# Designing a minibinder for a bacterial Crp/Fnr family regulator

The target is a putative bacterial transcriptional regulator of the Crp/Fnr family.

Target sequence: MRIHLKNTLLFQNVDEDTIKKIESFTTDHKVSKDNIVFYEGDEPKYLYLLVKGVIKLYKTSSSHKEIVLKYFHENELIGEVANFENIPYPATAKAYSDVEFLKVDFEKLKEVIFLNPSLAFNIQTSLIKKIKNLENIISTNLVLDSKERVAKYIYSHSDDFFETKNIEIAEILGVSPETLSRILKFFKDNGIINIKKKYIDKETLSNYF

Starting binder: GKSAEEALRFLRGLPLASQSQVANYFEGLLEAEDDEEMEELEENLRAFLMKNNGFSEEDASRFTDLLAEIAERVKRRR

A model of the two together, with the target as the first chain:
Amino acid sequence: MRIHLKNTLLFQNVDEDTIKKIESFTTDHKVSKDNIVFYEGDEPKYLYLLVKGVIKLYKTSSSHKEIVLKYFHENELIGEVANFENIPYPATAKAYSDVEFLKVDFEKLKEVIFLNPSLAFNIQTSLIKKIKNLENIISTNLVLDSKERVAKYIYSHSDDFFETKNIEIAEILGVSPETLSRILKFFKDNGIINIKKKYIDKETLSNYF
Amino acid sequence: GKSAEEALRFLRGLPLASQSQVANYFEGLLEAEDDEEMEELEENLRAFLMKNNGFSEEDASRFTDLLAEIAERVKRRR
């Protein structure tokens, strides 16, 4: 078992004595496909490090369907939010293939992290990689949300907005007709547009995009 | 735009481990195949934000709506 600890990215640049200490409260496990690793609602006790195979993280819907959050692969941490925030596991982890993983006693790990800046840095870096992808997607794919797109459309098409069918506007903007209707109601209720008078408060509207 | 800045402010206001869990929910939103899966994931994310991170219902709904919107845009571009 302990060979995997030294060879993992999480424990790189960590001295041998610290590795041995962590190994004393770490166990390895092999779990066959379709078996549960931990259940949603279980008390946080262990941080999991995937060594081999794929783990599926999911929640069960009201119709008993498994709603997948993420597939975890080798060298990924699992259960970090439950342990670091001291909350029940927020989703169920199931072996999606045959898996091998390490279970690390988190209370004991916290004591070691406190005394070892390299380990603290490695764990922080592991979490940041996941978050950075989300931040990049937000920053890169952002242009405007539905309300902003509708506002900008009305602003830019003030001459023909009132003559264009709502179904056509919804298609142009990539929103459902129901979403468009709600947004138009919002603008009407706030006096930003008036359908009967064919009026647009362009100054106020520009604050939305 | 303003909505992206708002989404990033919500995200960065969370503890790091909670940010990581929000990233897990977002991956789920990206992979959701139908409206039922989207609605269930949105409900679960709102509950996570309110129960475990002190978000008001308004803030949880707003942040969740922003993430769902971005996920839908990404899926359309694929």

All structures and binding changes here are computed predictions, and none has been checked by experiment.

## 1. S3->G, N52->Q and R73->K

In the starting design, our first reference, S3 hydrogen-bonds to the target's D145 and E148, N52 rests on target I87, and R73 bonds to the backbone of target L144. Is this variant likely to gain or lose affinity?

Likely neither; predicted affinity holds, and the reference stays. G3 gives up the serine's contacts, Q52 keeps I87, and K73 forms a salt bridge with target D145. Gains and losses may cancel.

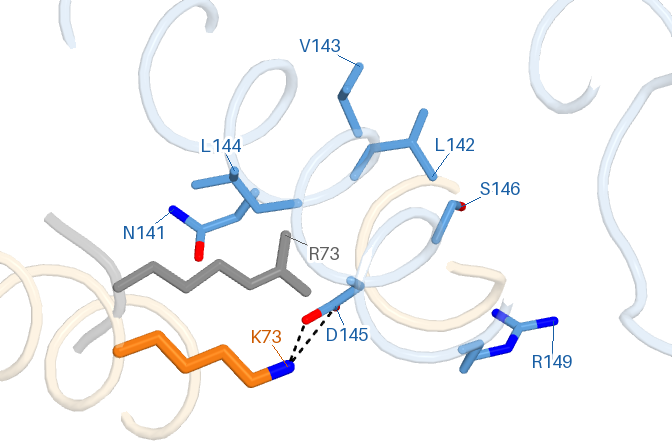
R73->K near target L144, D145 and R149, with the old side chain gray, the new one orange and target residues blue. Only one of the repeated predictions is pictured each time, with dashes for its possible hydrogen bonds; some don't hold up in repeat predictions, and the text doesn't count them.

## 2. A4->S, A17->R and E40->K

A4 touches the target's L142, A17 its V81 and F84, and E40 its S61 and S62. In what direction, if any, would these substitutions move binding?

Sharply downward, the prediction says. The variant has no reliable placement on the target, so its contacts can't be read. Arginine may be awkward beside nonpolar residues, and K40 could be repelled by nearby target lysines.

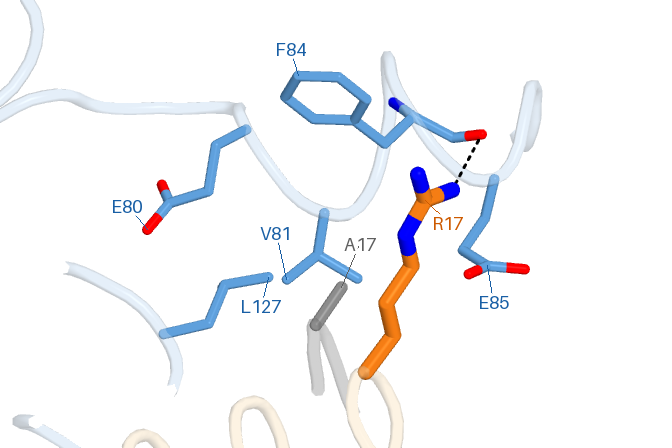
A17->R beside target V81, F84 and E85.

## 3. A4->V, A17->T and E40->K

The same alanines, against target L142 and the V81/F84 patch, get different replacements, and E40 by target S61 again becomes lysine. Does this tend to improve or spoil binding?

It is predicted to spoil it badly, again leaving the binding position uncertain. The shared E40->K is a suspect, but both alanines change each time too.

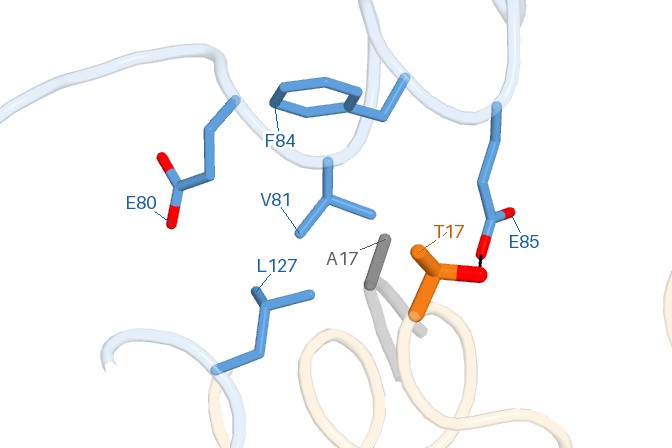
A17->T beside target V81, F84 and E85.

## 4. E37->Q, E40->V and F48->Y

E37 forms a salt bridge with the target's K65 and touches its I67. E40 meets target S61 and S62, and F48 lies on target V81. How does binding shift, if at all?

Predicted binding shifts upward, and this variant becomes the reference. Q37 hydrogen-bonds to the backbone of target V68, V40 covers target I67, and the hydroxyl of Y48 reaches target E85. Binder E36 takes over the K65 bridge. Neutral side chains plausibly suit this partly nonpolar strand, though any of the three substitutions could be responsible.

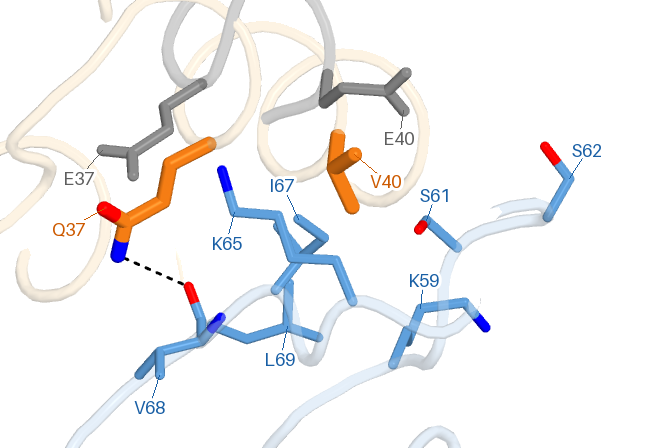
E37->Q and E40->V along target K65, I67 and V68.

## 5. L8->A, E36->A and I70->T

L8 leans on the target's E135 and I138, E36 on its K65 and I67, and I70 on its I138 and N141. True or false: this variant and the reference bind about equally?

False; the variant is predicted to bind far worse. A8 loses steady contact, A36 cannot make the salt bridge, and T70 sets a polar group against target I137 and I138. Thinner nonpolar cover around I138 probably contributes.

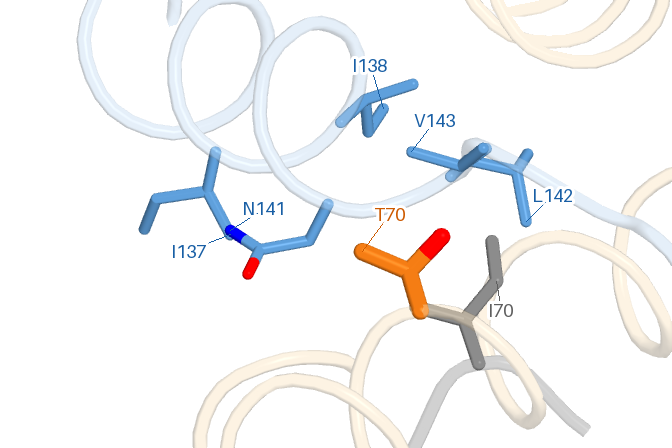
I70->T near target I137, I138 and N141.

## 6. V40->L, N52->V and R73->W

V40 sits on the target's I67 and N52 on its I87, while R73 has no steady partner in this reference. Would the variant outcompete it?

No, it is expected to lose by a wide margin. L40 keeps I67 and adds target S61, but V52 leaves I87 and W73 only grazes target L144. Both put greasy side chains where they find little to cover, which may be part of the cost.

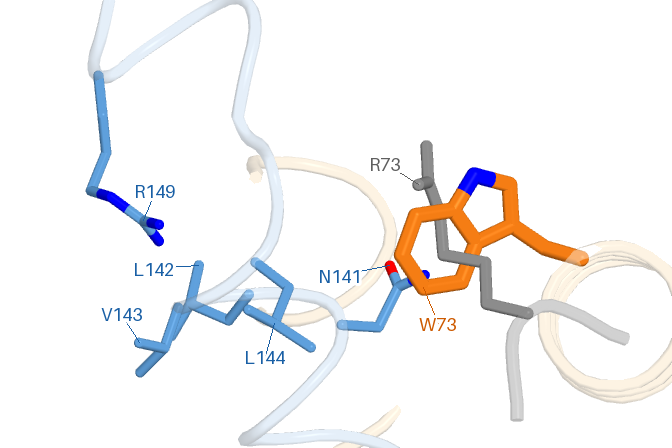
R73->W near target N141, L144 and R149.

## 7. S3->A, L8->G and A17->L

S3 just brushes the target's E148, L8 contacts its E135 and I138, and A17 skims its V81, F84 and E85. Is affinity likely to rise or fall?

It is predicted to fall. L17 engages its patch more fully and reaches target L127, but A3 has no partner, G8 hardly meets I138, and binder R12 loses its bridge to E135. Glycine removes packing and tends to loosen helices, so it could mask any benefit from L17.

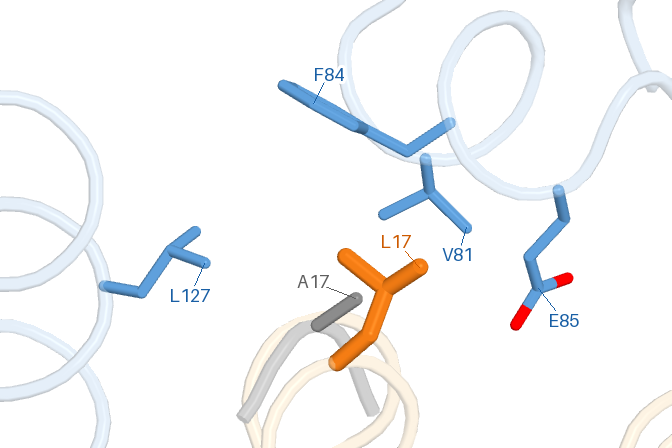
A17->L among target V81, F84, E85 and L127.

## 8. E27->I and L41->F

E27 pairs with the target's K70, though it also lies near the like-charged target E76. L41 rests on target L69. Which way, if either, would binding move?

Steeply downward in the prediction. I27 finds no lasting contact, while F41 still meets L69. The salt bridge may be worth more than relief from E76, or the ring at 41 may fit poorly.

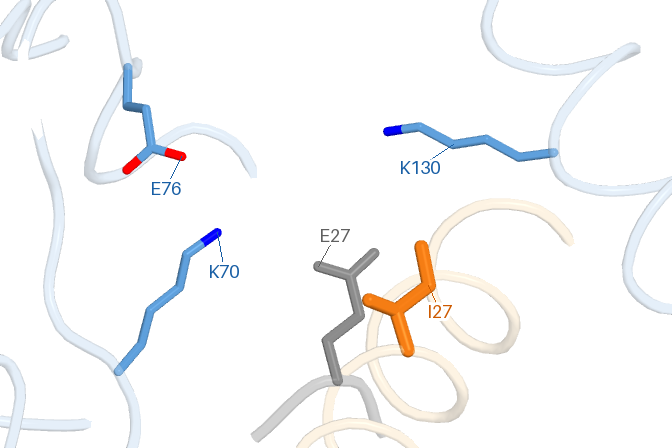
E27->I near target K70, E76 and K130.

## 9. L11->K, A17->V and Q19->R

L11 lies against the target's L134, A17 lightly against its V81, F84 and E85, and Q19 against its I131. Do these substitutions help or harm binding?

They harm predicted binding greatly. V17 sits more snugly and R19 keeps I131, but K11 leaves L134 to pair with target E135, and binder R12 loses its own bridge there. Giving up a nonpolar contact merely to swap salt bridges looks like a poor trade.

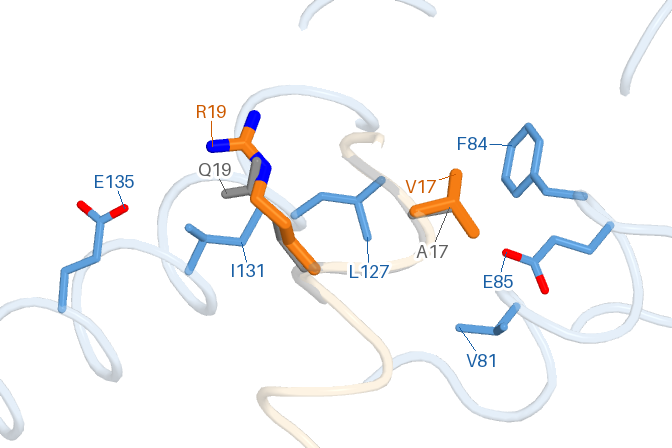
A17->V and Q19->R near target V81, F84, E85 and I131.

## 10. E36->Q, N52->I and I70->M

E36 bridges to the target's K65 and touches its I67, N52 meets its I87, and I70 its I138 and N141. Does binding shift with this variant?

Computed binding shifts downward. All three residues keep their partners, but Q36 offers K65 only a hydrogen bond. Losing the charge pairing is a plausible cause, and the contacts reveal little else.

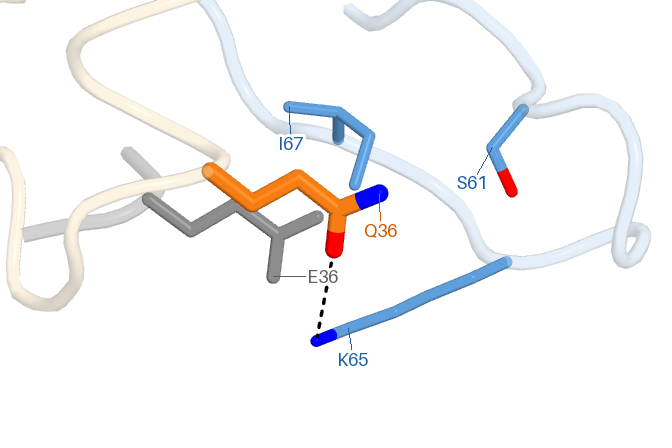
E36->Q beside target S61, K65 and I67.

## 11. V40->F, N53->P and R73->K

V40 touches the target's I67, and neither N53 nor R73 has a steady target contact. Is it true that this variant and the reference bind about equally?

True, as modelled, so the reference stays. F40 spreads across target K59, T60, S61 and I67, and P53 stays off the target. K73 bonds to the backbone of target N141 but sits near the positive R149. There seems to be room for a ring at 40, with no net gain in this combination.

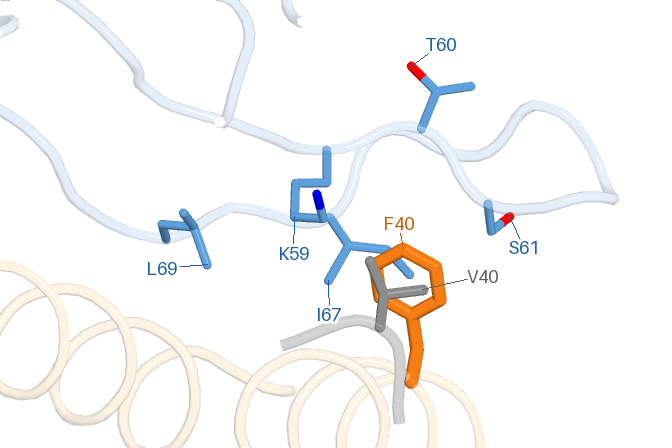
V40->F over target K59, T60, S61 and I67.

## 12. L16->F, A17->L and S20->V

L16 touches the target's I131, A17 grazes its V81, F84 and E85, and S20 hydrogen-bonds to its E80. Would this variant outcompete the reference?

Yes, it is predicted to, and it becomes the new reference. F16 spans target L127, I128 and I131, L17 rests on F84 and E85, and V20 fits against target V81, L127 and I131. Together they probably fill a largely hydrophobic surface well enough to repay the lost hydrogen bond. L17 also appeared in the weaker variant 7, which suggests its companions matter.

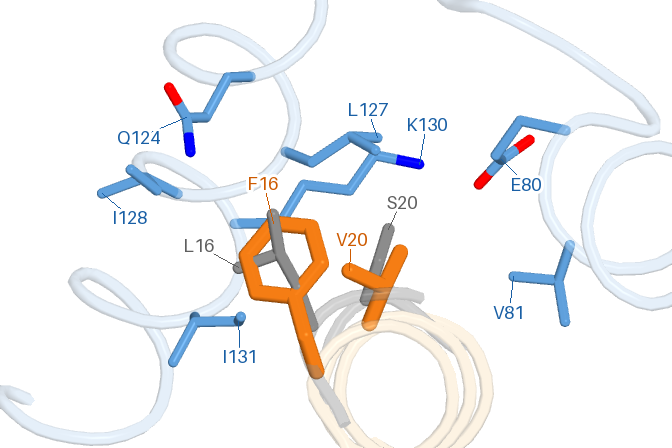
S20->V and L16->F against target V81, L127, I128 and I131.

## 13. V20->W and V40->Q

V20 nestles against the target's V81, L127 and I131, and V40 against its I67. Is the variant likely to gain or lose affinity?

Likely to lose a great deal, by the prediction. W20 reaches target E80, F84 and K130 but leaves I131, and binder N24 loses its hydrogen bond to E80. Q40 trades I67 for target K59 and L69. Tryptophan may be too bulky here, though Q40 could share the blame.

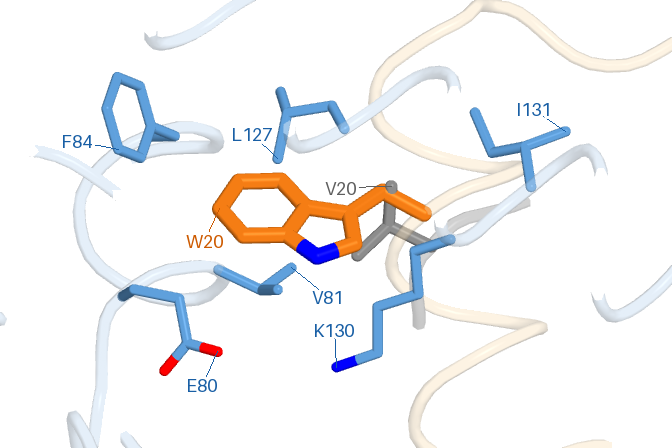
V20->W among target E80, V81, F84, L127 and K130.

## 14. E5->Q, V20->A and L67->F

E5 has no steady partner, V20 contacts the target's V81, L127 and I131, and L67 touches its I138. In what direction would these substitutions move binding?

Downward, as computed. Q5 picks up target L142 and F67 adds target L134, but A20 no longer reaches V81. Alanine may underfill the space that valine occupies.

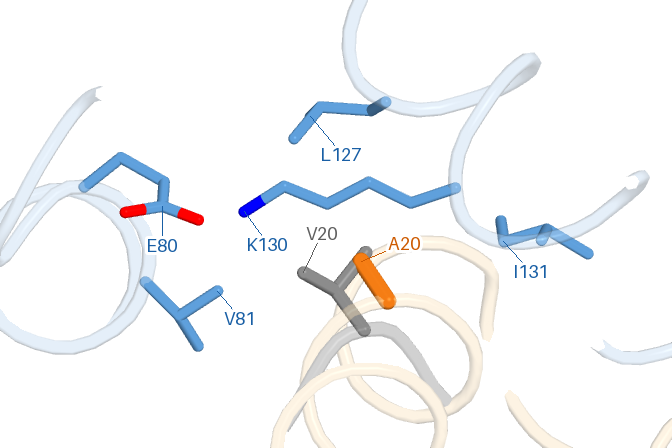
V20->A near target V81, L127 and I131.

## 15. V20->E, L41->K and I70->L

V20 faces the target's V81, L127 and I131, L41 its L69, and I70 its I138 and L142. Does this set tend to improve or spoil binding?

It spoils predicted binding severely, and no dependable complex emerges. Two nonpolar contacts become charged, and E20 would also lie near the acidic target E80. These are likelier causes than the conservative I70->L.

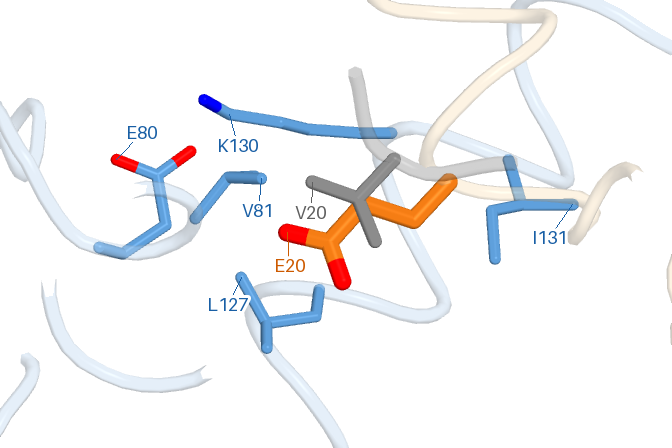
V20->E near target E80, V81, L127 and I131, with the variant laid onto the earlier design's pose.

## 16. L41->I and R73->K

L41 rests on the target's L69, and R73 only brushes its N141, L142 and L144. How does binding shift, if at all?

It is predicted to shift upward, and both substitutions are kept. I41 holds L69, binder N44 joins it there, and K73 forms a salt bridge with target D145. That bridge may help, but R73->K brought no net gain in variants 1 and 11, so I41 or the changed surroundings may matter as much.

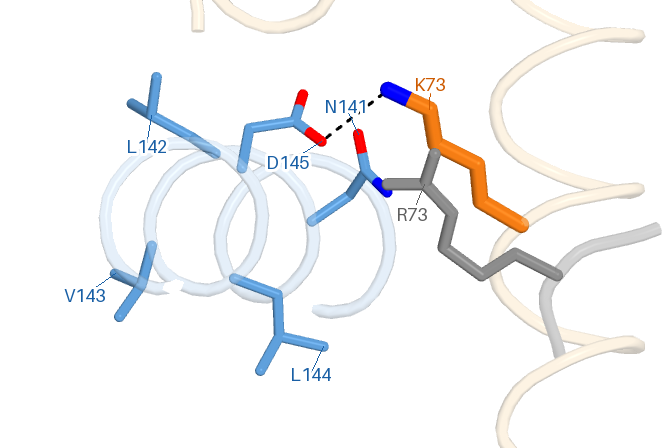
R73->K near target N141, L144 and D145.

## What this target wants from a binder

The best design is variant 16, predicted to bind far better than the start. It carries L16->F, A17->L, S20->V, E37->Q, E40->V, L41->I, F48->Y and R73->K.

Final binder: GKSAEEALRFLRGLPFLSQVQVANYFEGLLEAEDDEQMEVIEENLRAYLMKNNGFSEEDASRFTDLLAEIAEKVKRRR

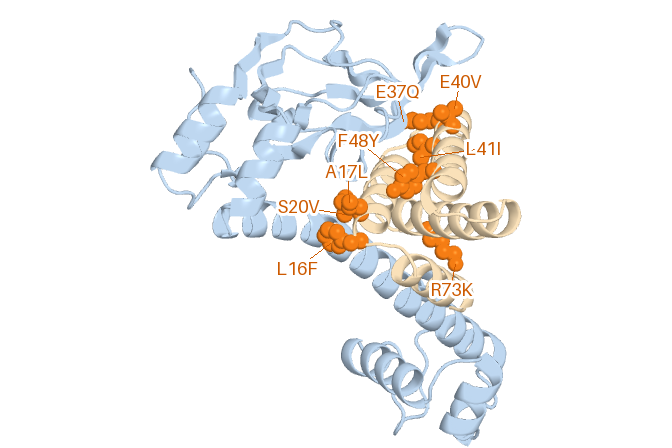
The final complex, with the target pale blue, the binder pale orange and side chains that differ from the start as orange spheres.

The predictions favor a hydrophobic core, although no substitution was tested alone. Binder F16, L17 and V20 cover the target's V81, F84, L127, I128 and I131, with a medium-sized nonpolar residue apparently best at 20. Binder L8, L11, F26 and I70 continue that cover over target L134, I137 and I138. On the target's strand, they favor nonpolar binder residues at 40 and 41 against I67 and L69, with Q37 bonding to the backbone.

Around this core, they favor matched polar partners: binder E27 with target K70, E36 with K65, R12 with E135, Y48 with E85 and, more tentatively, K73 with D145.

They argue against shrinking L8, removing the negative charge at 27 or 36, and overfilling or underfilling position 20. Charged residues at 11, 17, 20 or 41, lysine at 40 and greasy replacements at 52 are also best avoided, as each appeared only in variants with weaker predicted binding.